Mutating a minibinder against a ParB/Sulfiredoxin domain-containing protein

The surface covered by this minibinder was a patch of helices and loops on a ParB/Sulfiredoxin domain-containing protein from Actinomycetes, where arginines lay among alanine, valine and leucine side chains. The 94-residue binder met it mainly through its second and third helices.

Target sequence, possibly one domain of the protein: MAISPVHLPTALVARYRAVDRERVGSALVDTPRHLDALTSDIEEHGILTPLNLGFNEEFGTLDGNHRIAVALRLGLESVPVALFAEALSPRPEHARPMRPDDLAVLRHSLESARPRPLTPSGRSRTAGGGPRRR

Starting binder sequence: MEKLTKEKAEEYREVFREILEIIKKGDPESIEEGHKLALDEMDKLLELDLSVEQMVLVTDIYYAFIDYIIYKEPKDAEKAEKAIDKLVEESAKQ

Folding the sequences together gives this model.
Amino acid sequence: MAISPVHLPTALVARYRAVDRERVGSALVDTPRHLDALTSDIEEHGILTPLNLGFNEEFGTLDGNHRIAVALRLGLESVPVALFAEALSPRPEHARPMRPDDLAVLRHSLESARPRPLTPSGRSRTAGGGPRRR
Amino acid sequence: MEKLTKEKAEEYREVFREILEIIKKGDPESIEEGHKLALDEMDKLLELDLSVEQMVLVTDIYYAFIDYIIYKEPKDAEKAEKAIDKLVEESAKQ
């Protein structure tokens, strides 16, 4: 199911940040102090590519560690997130424990972002024009 | 979920200082060891109940370590040490 990104509070999203275990060294030329470059780009254009946050009642799993780091640095109040429900098992290695207050926010945000299917009665009348008593 | 107290932040500071000394040795094996140790400590920090101000400082420490590992300039180690000291100061306010 395709889900439009939602805007979530930066502090909430940052709680689910993980350590990036990418190997450092083999691409040093391609990794200058790029957090500074990303900061300049985001300051000018905002975050254009949504972060990804999977969640359930036990944990949250964030993809977008550099973007959330920049959002914190810049003091951005919110970030765009592709939000989705995630299975309880297996737990990803980089998952962070879910906070109850965050869970409530994430559940409400997910419900608001999901496309709602059209129902036969969603058009404010009985399907096919047949009369219905209620 | 455990908060980051001043006392715990001071413990992290001593560990990070030791890790910085490992990275300063400069040979590839020491740098790889220091990188892994720093990532393990950052993982532990990120599981704590951090304020927004603490999150910013933890982020600064993390990327100063990465910059130091990549570029090996004394100014990056200095950035890490300053951010670590600020984290202890901020944790004392909590």

All structures and changes in binding described here were computed predictions, with nothing measured at the bench. Each candidate was made from the working design, the best one up to that point, and compared with it.

1. K36E reversed a charge in binder helix 2, where Lys36 only grazed target Arg21. The mutation was predicted to be harmless, but no improvement, and it was not kept. Glu36 formed a salt bridge with that arginine, which perhaps added little because the binder's Asp40 and Asp43 already paired with it.

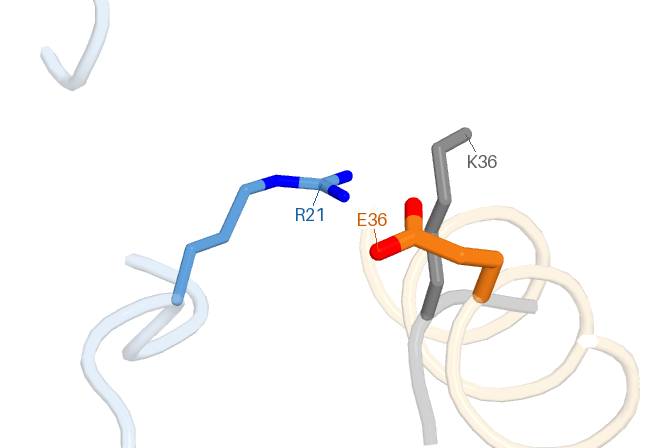
K36E beside target Arg21, with the old side chain in gray, the new one in orange and the target in blue. These views use one predicted model apiece and draw its polar contacts as dashes; the description keeps to bonds found in a majority of the models.

2. D43S + D76F replaced Asp43 in helix 2, salt-bridged to target Arg21 and Arg96, and Asp76 in helix 4, salt-bridged to target Arg33. The pair was predicted to be very harmful and was dropped. The binder could no longer be placed reliably on the target. Removing acids from separate parts of an arginine-rich interface was the likely cause, though the share of each was unclear.

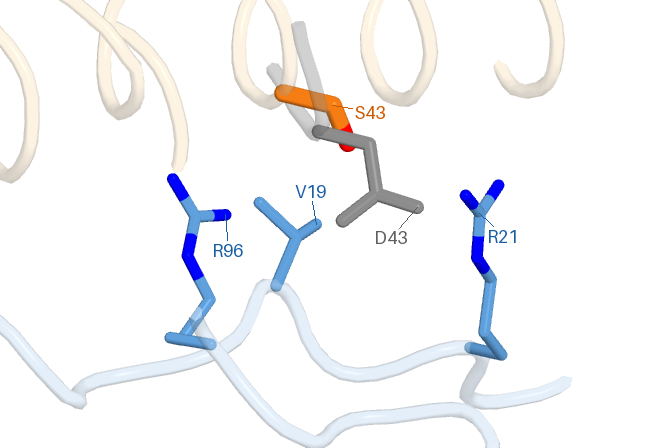
D43S with target Val19, Arg21 and Arg96.

3. L50W put a large aromatic side chain in the loop after binder helix 2, where Leu50 had no consistent target partner. The modelled interaction got weaker, so leucine stayed. Trp50 lay against target Ala14 and Arg15, but binder Thr59 lost its packing with target Ala69, and binder Ile70 left target Val24. Accommodating the ring may have shifted helix 3.

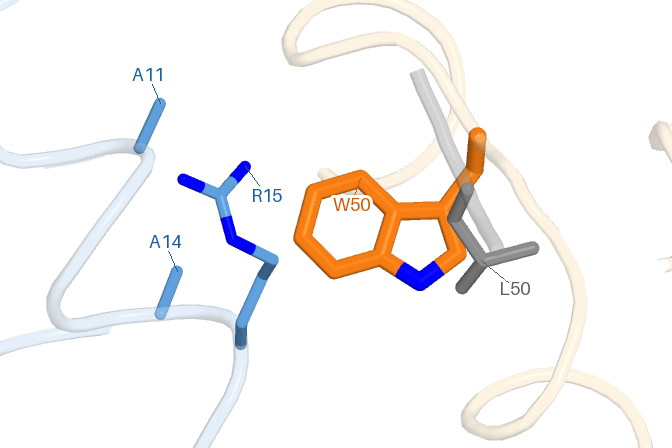
L50W with target Ala11, Ala14 and Arg15.

4. Y63I changed the helix 3 tyrosine that rested against target Leu35 and His66. This candidate was predicted to bind more weakly and was set aside. Ile63 touched target Pro32 and Leu35 but not His66, suggesting that a short, branched side chain could not fill the tyrosine's place.

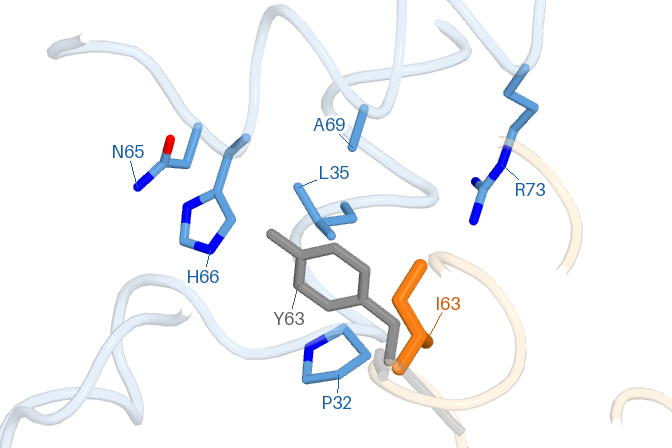
Y63I among target residues including Pro32, Leu35 and His66.

5. E32Q + L46K altered helix 2 at Glu32, which paired with target Arg23, and at Leu46, which lay against target Ala18 and Arg96. The combination was predicted to weaken binding greatly and was not kept. No dependable arrangement of the complex emerged. A lysine beside an arginine could have been repelled, but this candidate alone could not separate that from the lost salt bridge.

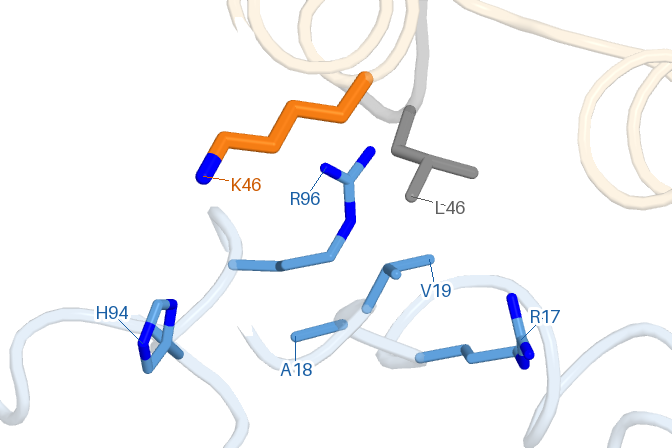
L46K near target Arg17, Ala18, Val19, His94 and Arg96.

6. M1P replaced the binder's first residue, a methionine that leaned on target Arg99. It was predicted to be helpful, and this candidate became the working design. Pro1 kept the same partner, while binder Met55 gained a contact with target Ala11. A more rigid terminus may have helped, although the contacts offered no clear explanation.

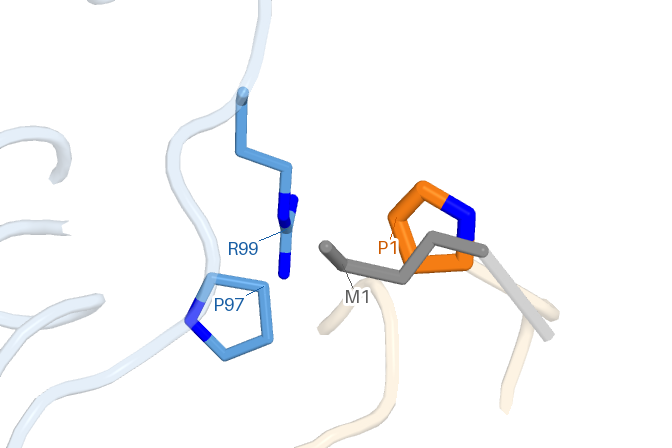
M1P with target Pro97 and Arg99.

7. L45I + Y63F changed Leu45 in helix 2, which made no lasting target contact, and Tyr63, which now lay against target Leu35, His66 and Ala69. The modelled interaction got much weaker, and neither mutation was kept. Ile45 stayed out of the interface, while Phe63 met target Asp30, Pro32, Leu35 and Ala69 but not His66. Binder Tyr62 gained packing with target Val19, but losses included the salt bridge from binder Glu47 to target Arg96. Both replacements of Tyr63 had given up the histidine, hinting that the whole phenol mattered, though L45I could also have disturbed the binder's fold.

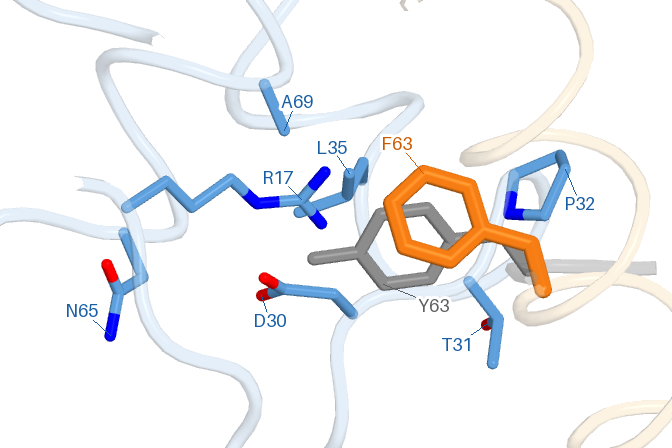
Y63F among target residues including Asp30, Pro32, Leu35 and Ala69.

8. E73D shortened an acid in the loop after binder helix 3 that formed a salt bridge with target Arg33. Predicted binding was essentially unchanged, and the working design stood. Asp73 made the same bridge, so side-chain length seemed to matter little here.

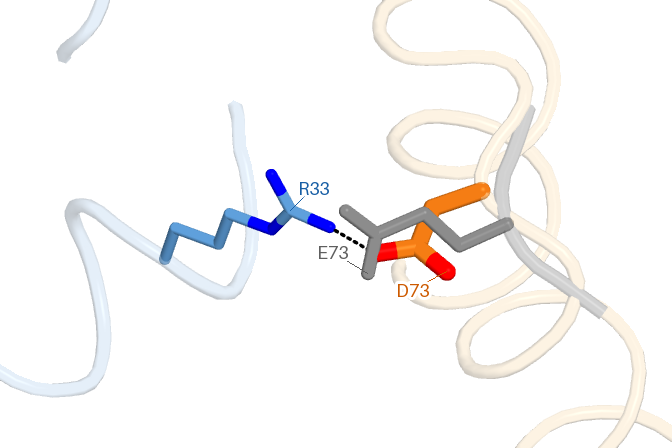
E73D beside target Arg33.

9. L39V + I70F changed Leu39 in helix 2, which touched target Val19 and Arg21, and Ile70 in helix 3, then against target Val29. Together they were predicted to be harmless, without a gain to carry forward. Val39 kept the leucine's partners, and Phe70 lay on target Thr31 and Pro32. New contacts, including more packing around target Val19, may have offset the salt bridges lost by binder Asp40 and Glu47.

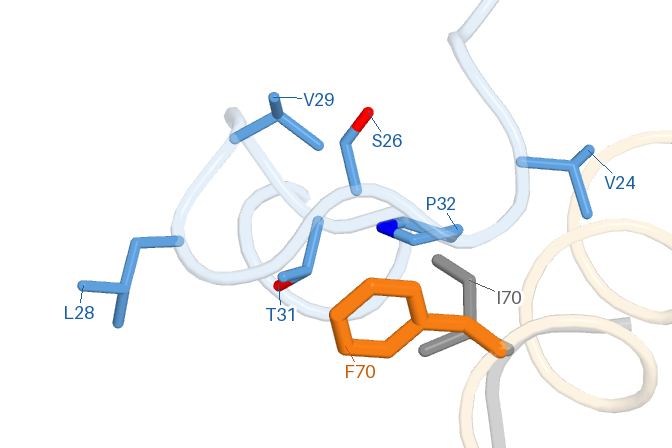
I70F among target residues including Val24, Val29, Thr31 and Pro32.

10. E32N removed the charge of binder Glu32, which had no regular target partner in the working design. The modelled interaction stayed about as strong, and glutamate was retained. Asn32 found no partner either, so the salt bridge seen here in the starting design was probably dispensable.

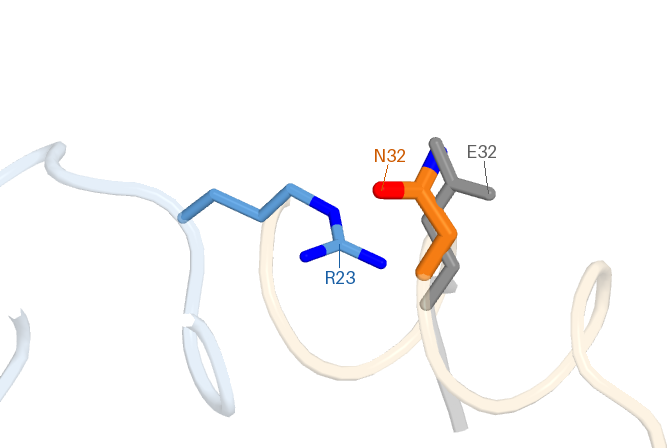
E32N with target Arg23.

11. D40S took away a helix 2 acid that paired with target Arg21. This candidate was predicted to bind about as tightly and was not adopted. Ser40 did not engage the target, and some other contacts lapsed, but binder Met42 and Tyr62 settled against target Val19, and binder Ile66 against target Pro32. That packing may have made up the difference.

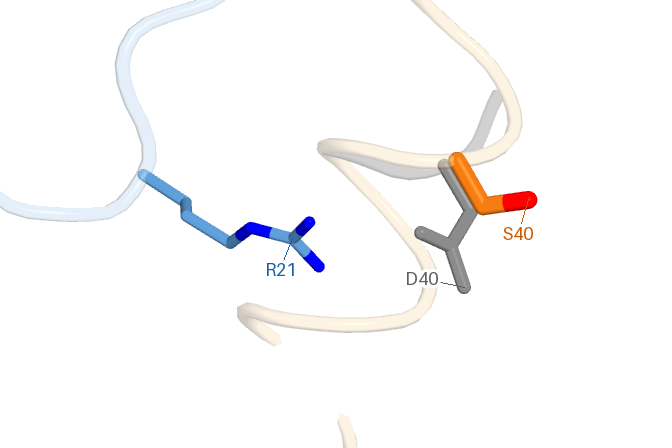
D40S with target Arg21.

12. L46E introduced an acid where binder Leu46 now lay against target Arg17 and Arg96. It was predicted to be harmless but no better, so leucine stayed. Glu46 formed a salt bridge with target Arg17 while binder Glu47 lost its own with target Arg96, apparently an even trade.

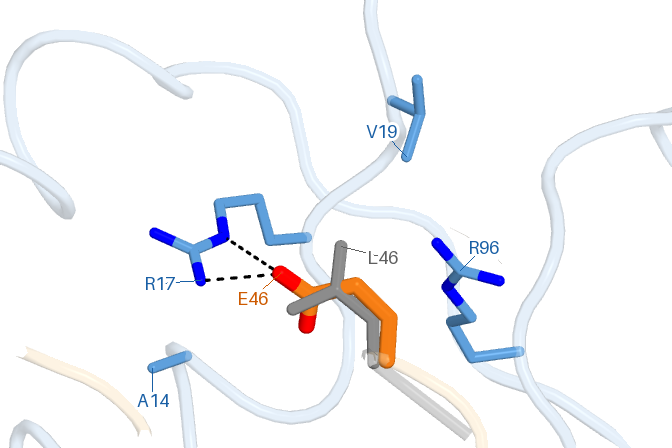
L46E with target Ala14, Arg17, Val19 and Arg96.

13. L46K, this time alone, put a lysine in place of the same leucine beside target Arg17 and Arg96. It was predicted to be very harmful and was discarded. The binder had no trustworthy placement from which to read contacts. Since leucine and glutamate were both accepted, repulsion from the arginines was the likeliest reason, and this mutation was enough to account for candidate 5.

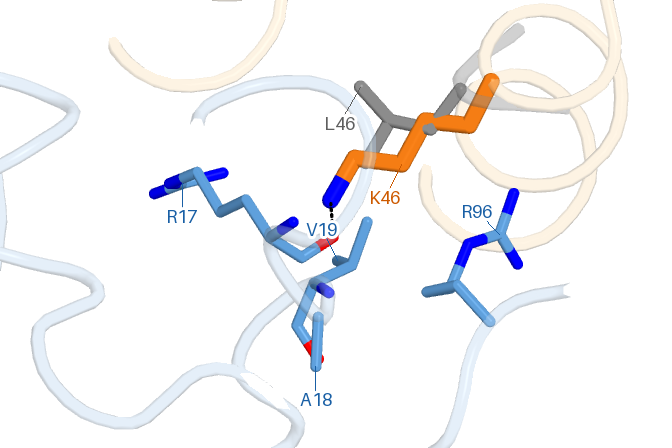
L46K with target Arg17, Ala18, Val19 and Arg96.

14. L39A + D43S trimmed helix 2 at Leu39, which covered target Val19 and Arg21, and at Asp43, which touched that valine and paired with target Arg21 and Arg96. The candidate was predicted to bind more weakly and was not kept. Ala39 scarcely reached the leucine's partners, and Ser43 kept the valine contact but offered hydrogen bonds to target Arg96 in place of salt bridges. Binder Thr59 also lost its hold on target Arg17 and Ala69. Both candidates containing D43S had fared poorly, which suggested a need for that charge, although it was never removed alone.

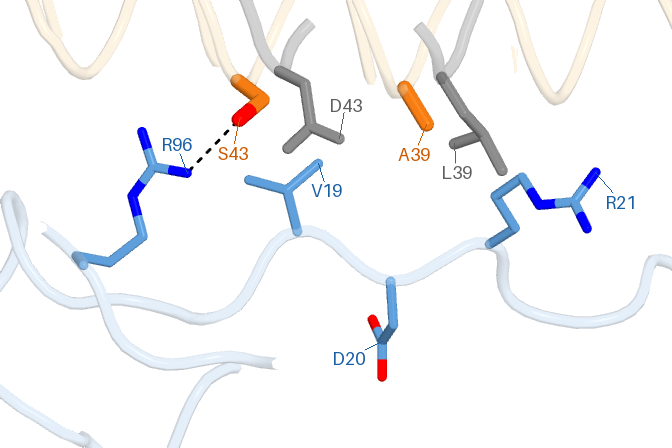
L39A + D43S with target Val19, Asp20, Arg21 and Arg96.

15. Y62E replaced a helix 3 tyrosine that hydrogen-bonded to the backbone of target Asp20. It was predicted to strengthen binding and joined M1P in the working design. Glu62 preserved a hydrogen bond to that backbone, lay against target Val19 and formed a salt bridge with target Arg17. Adding a complementary charge while keeping the backbone contact probably explained the gain, even though binder Met55 parted from target Ala11.

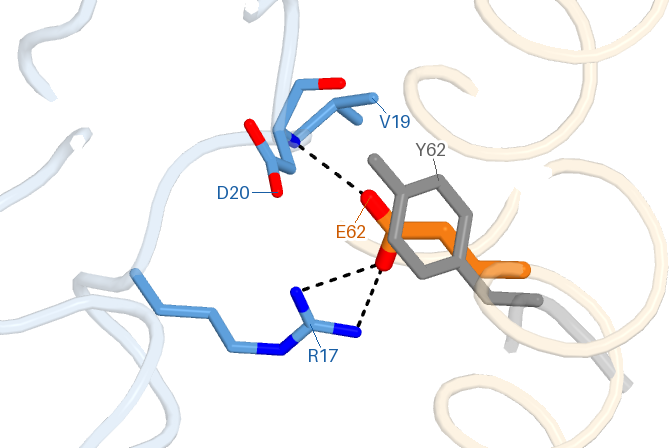
Y62E with target Arg17, Val19 and Asp20.

16. M55Y + D76E changed Met55 in helix 3, which rested on target Leu72, and Asp76, the helix 4 partner of target Arg33. The modelled interaction got far weaker, and both were dropped. Glu76 kept the salt bridge, whereas Tyr55 lay against target Arg15 instead of Leu72. Target Arg17 also lost its packing with binder Leu46 and its hydrogen bond with binder Thr59. The bulky tyrosine looked the likelier cause, but neither mutation was tested separately.

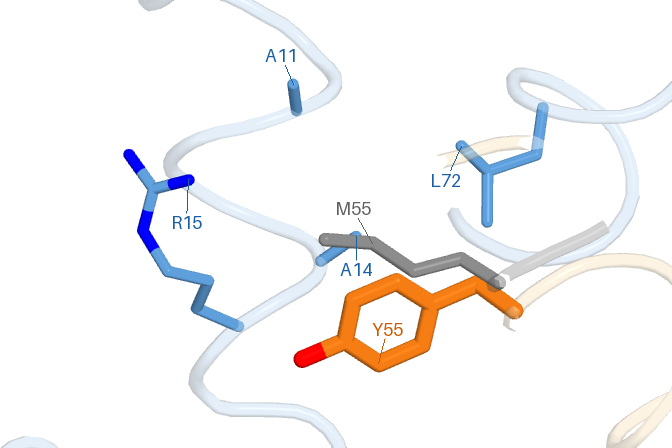
M55Y with target Ala11, Ala14, Arg15 and Leu72.

17. E47D + I70E shortened Glu47 in helix 2, by now only brushing target Arg96 and Arg99, and put an acid at Ile70, which lay against target Val24. This candidate was predicted to bind more tightly and became the working design. Asp47 formed a salt bridge with target Arg96, and Glu70 stayed on the valine, although binder Ile69 lost contact with it. A better-placed carboxylate or extra negative charge near a basic surface could have helped, so the credit belonged to the pair.

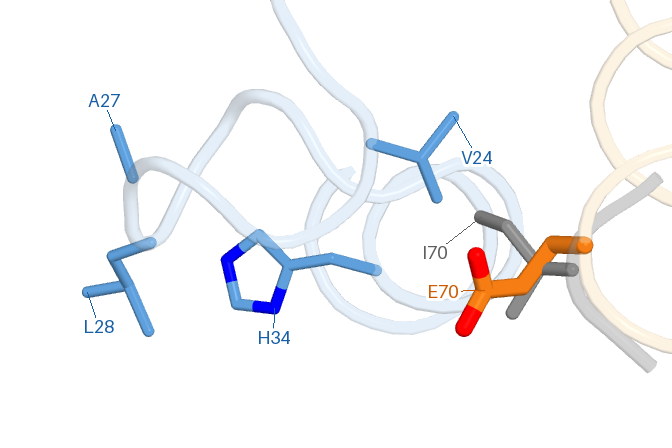
I70E with target Val24, Ala27, Leu28 and His34.

18. E33K reversed the charge of Glu33 in helix 2, which had no persistent contact with the target. It was predicted to be harmless and left the working design as it was. Lys33 also stayed clear of the interface, presumably too far from the arginines for its charge to matter.

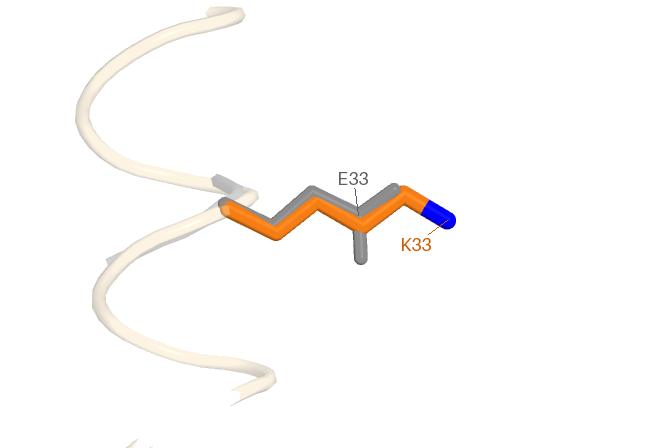
E33K, with no target residue near enough to be drawn.

The best design overall was candidate 17, carrying M1P + E47D + Y62E + I70E. It was predicted to bind far more tightly than the starting binder, and its interface was modelled with confidence.

Final binder sequence: PEKLTKEKAEEYREVFREILEIIKKGDPESIEEGHKLALDEMDKLLDLDLSVEQMVLVTDIEYAFIDYIEYKEPKDAEKAEKAIDKLVEESAKQ

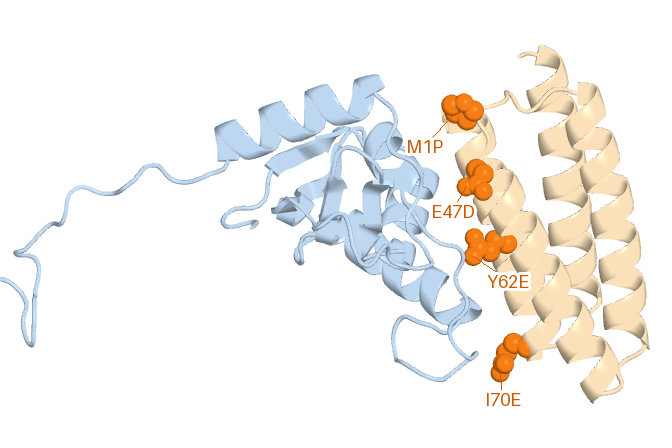
The final complex, with the target in pale blue, the binder in pale orange and the side chains changed by M1P + E47D + Y62E + I70E as orange spheres.

The predictions favored a binder that met the target's arginines with well-placed acids. In the final model, binder Glu62 paired with target Arg17, binder Asp43 and Asp47 with target Arg96, binder Asp49 with target Arg99, and binder Asp76 with target Arg33. Not every salt bridge counted equally: around target Arg21, adding an acid at binder position 36 or removing the one at 40 made little predicted difference.

Between the charges, the favored design kept its nonpolar packing, with binder Leu39, Met42 and Leu46 around target Val19, and binder Met55 and Val56 on target Leu72. Binder Thr59 hydrogen-bonded to target Arg17. Tyrosine was preferred at binder position 63, where it lay against target Leu35, His66 and Ala69 and hydrogen-bonded to target Asp20, and proline was preferred over methionine at position 1. Position 46 accepted leucine or glutamate, and position 70 appeared tolerant.

The clearest thing to avoid, by these predictions, was a positive charge at binder position 46, followed by tryptophan at 50 or isoleucine at 63. Paired mutations also argued, less directly, against phenylalanine at 63, tyrosine at 55, alanine at 39 and removing the acids at 43 and 76.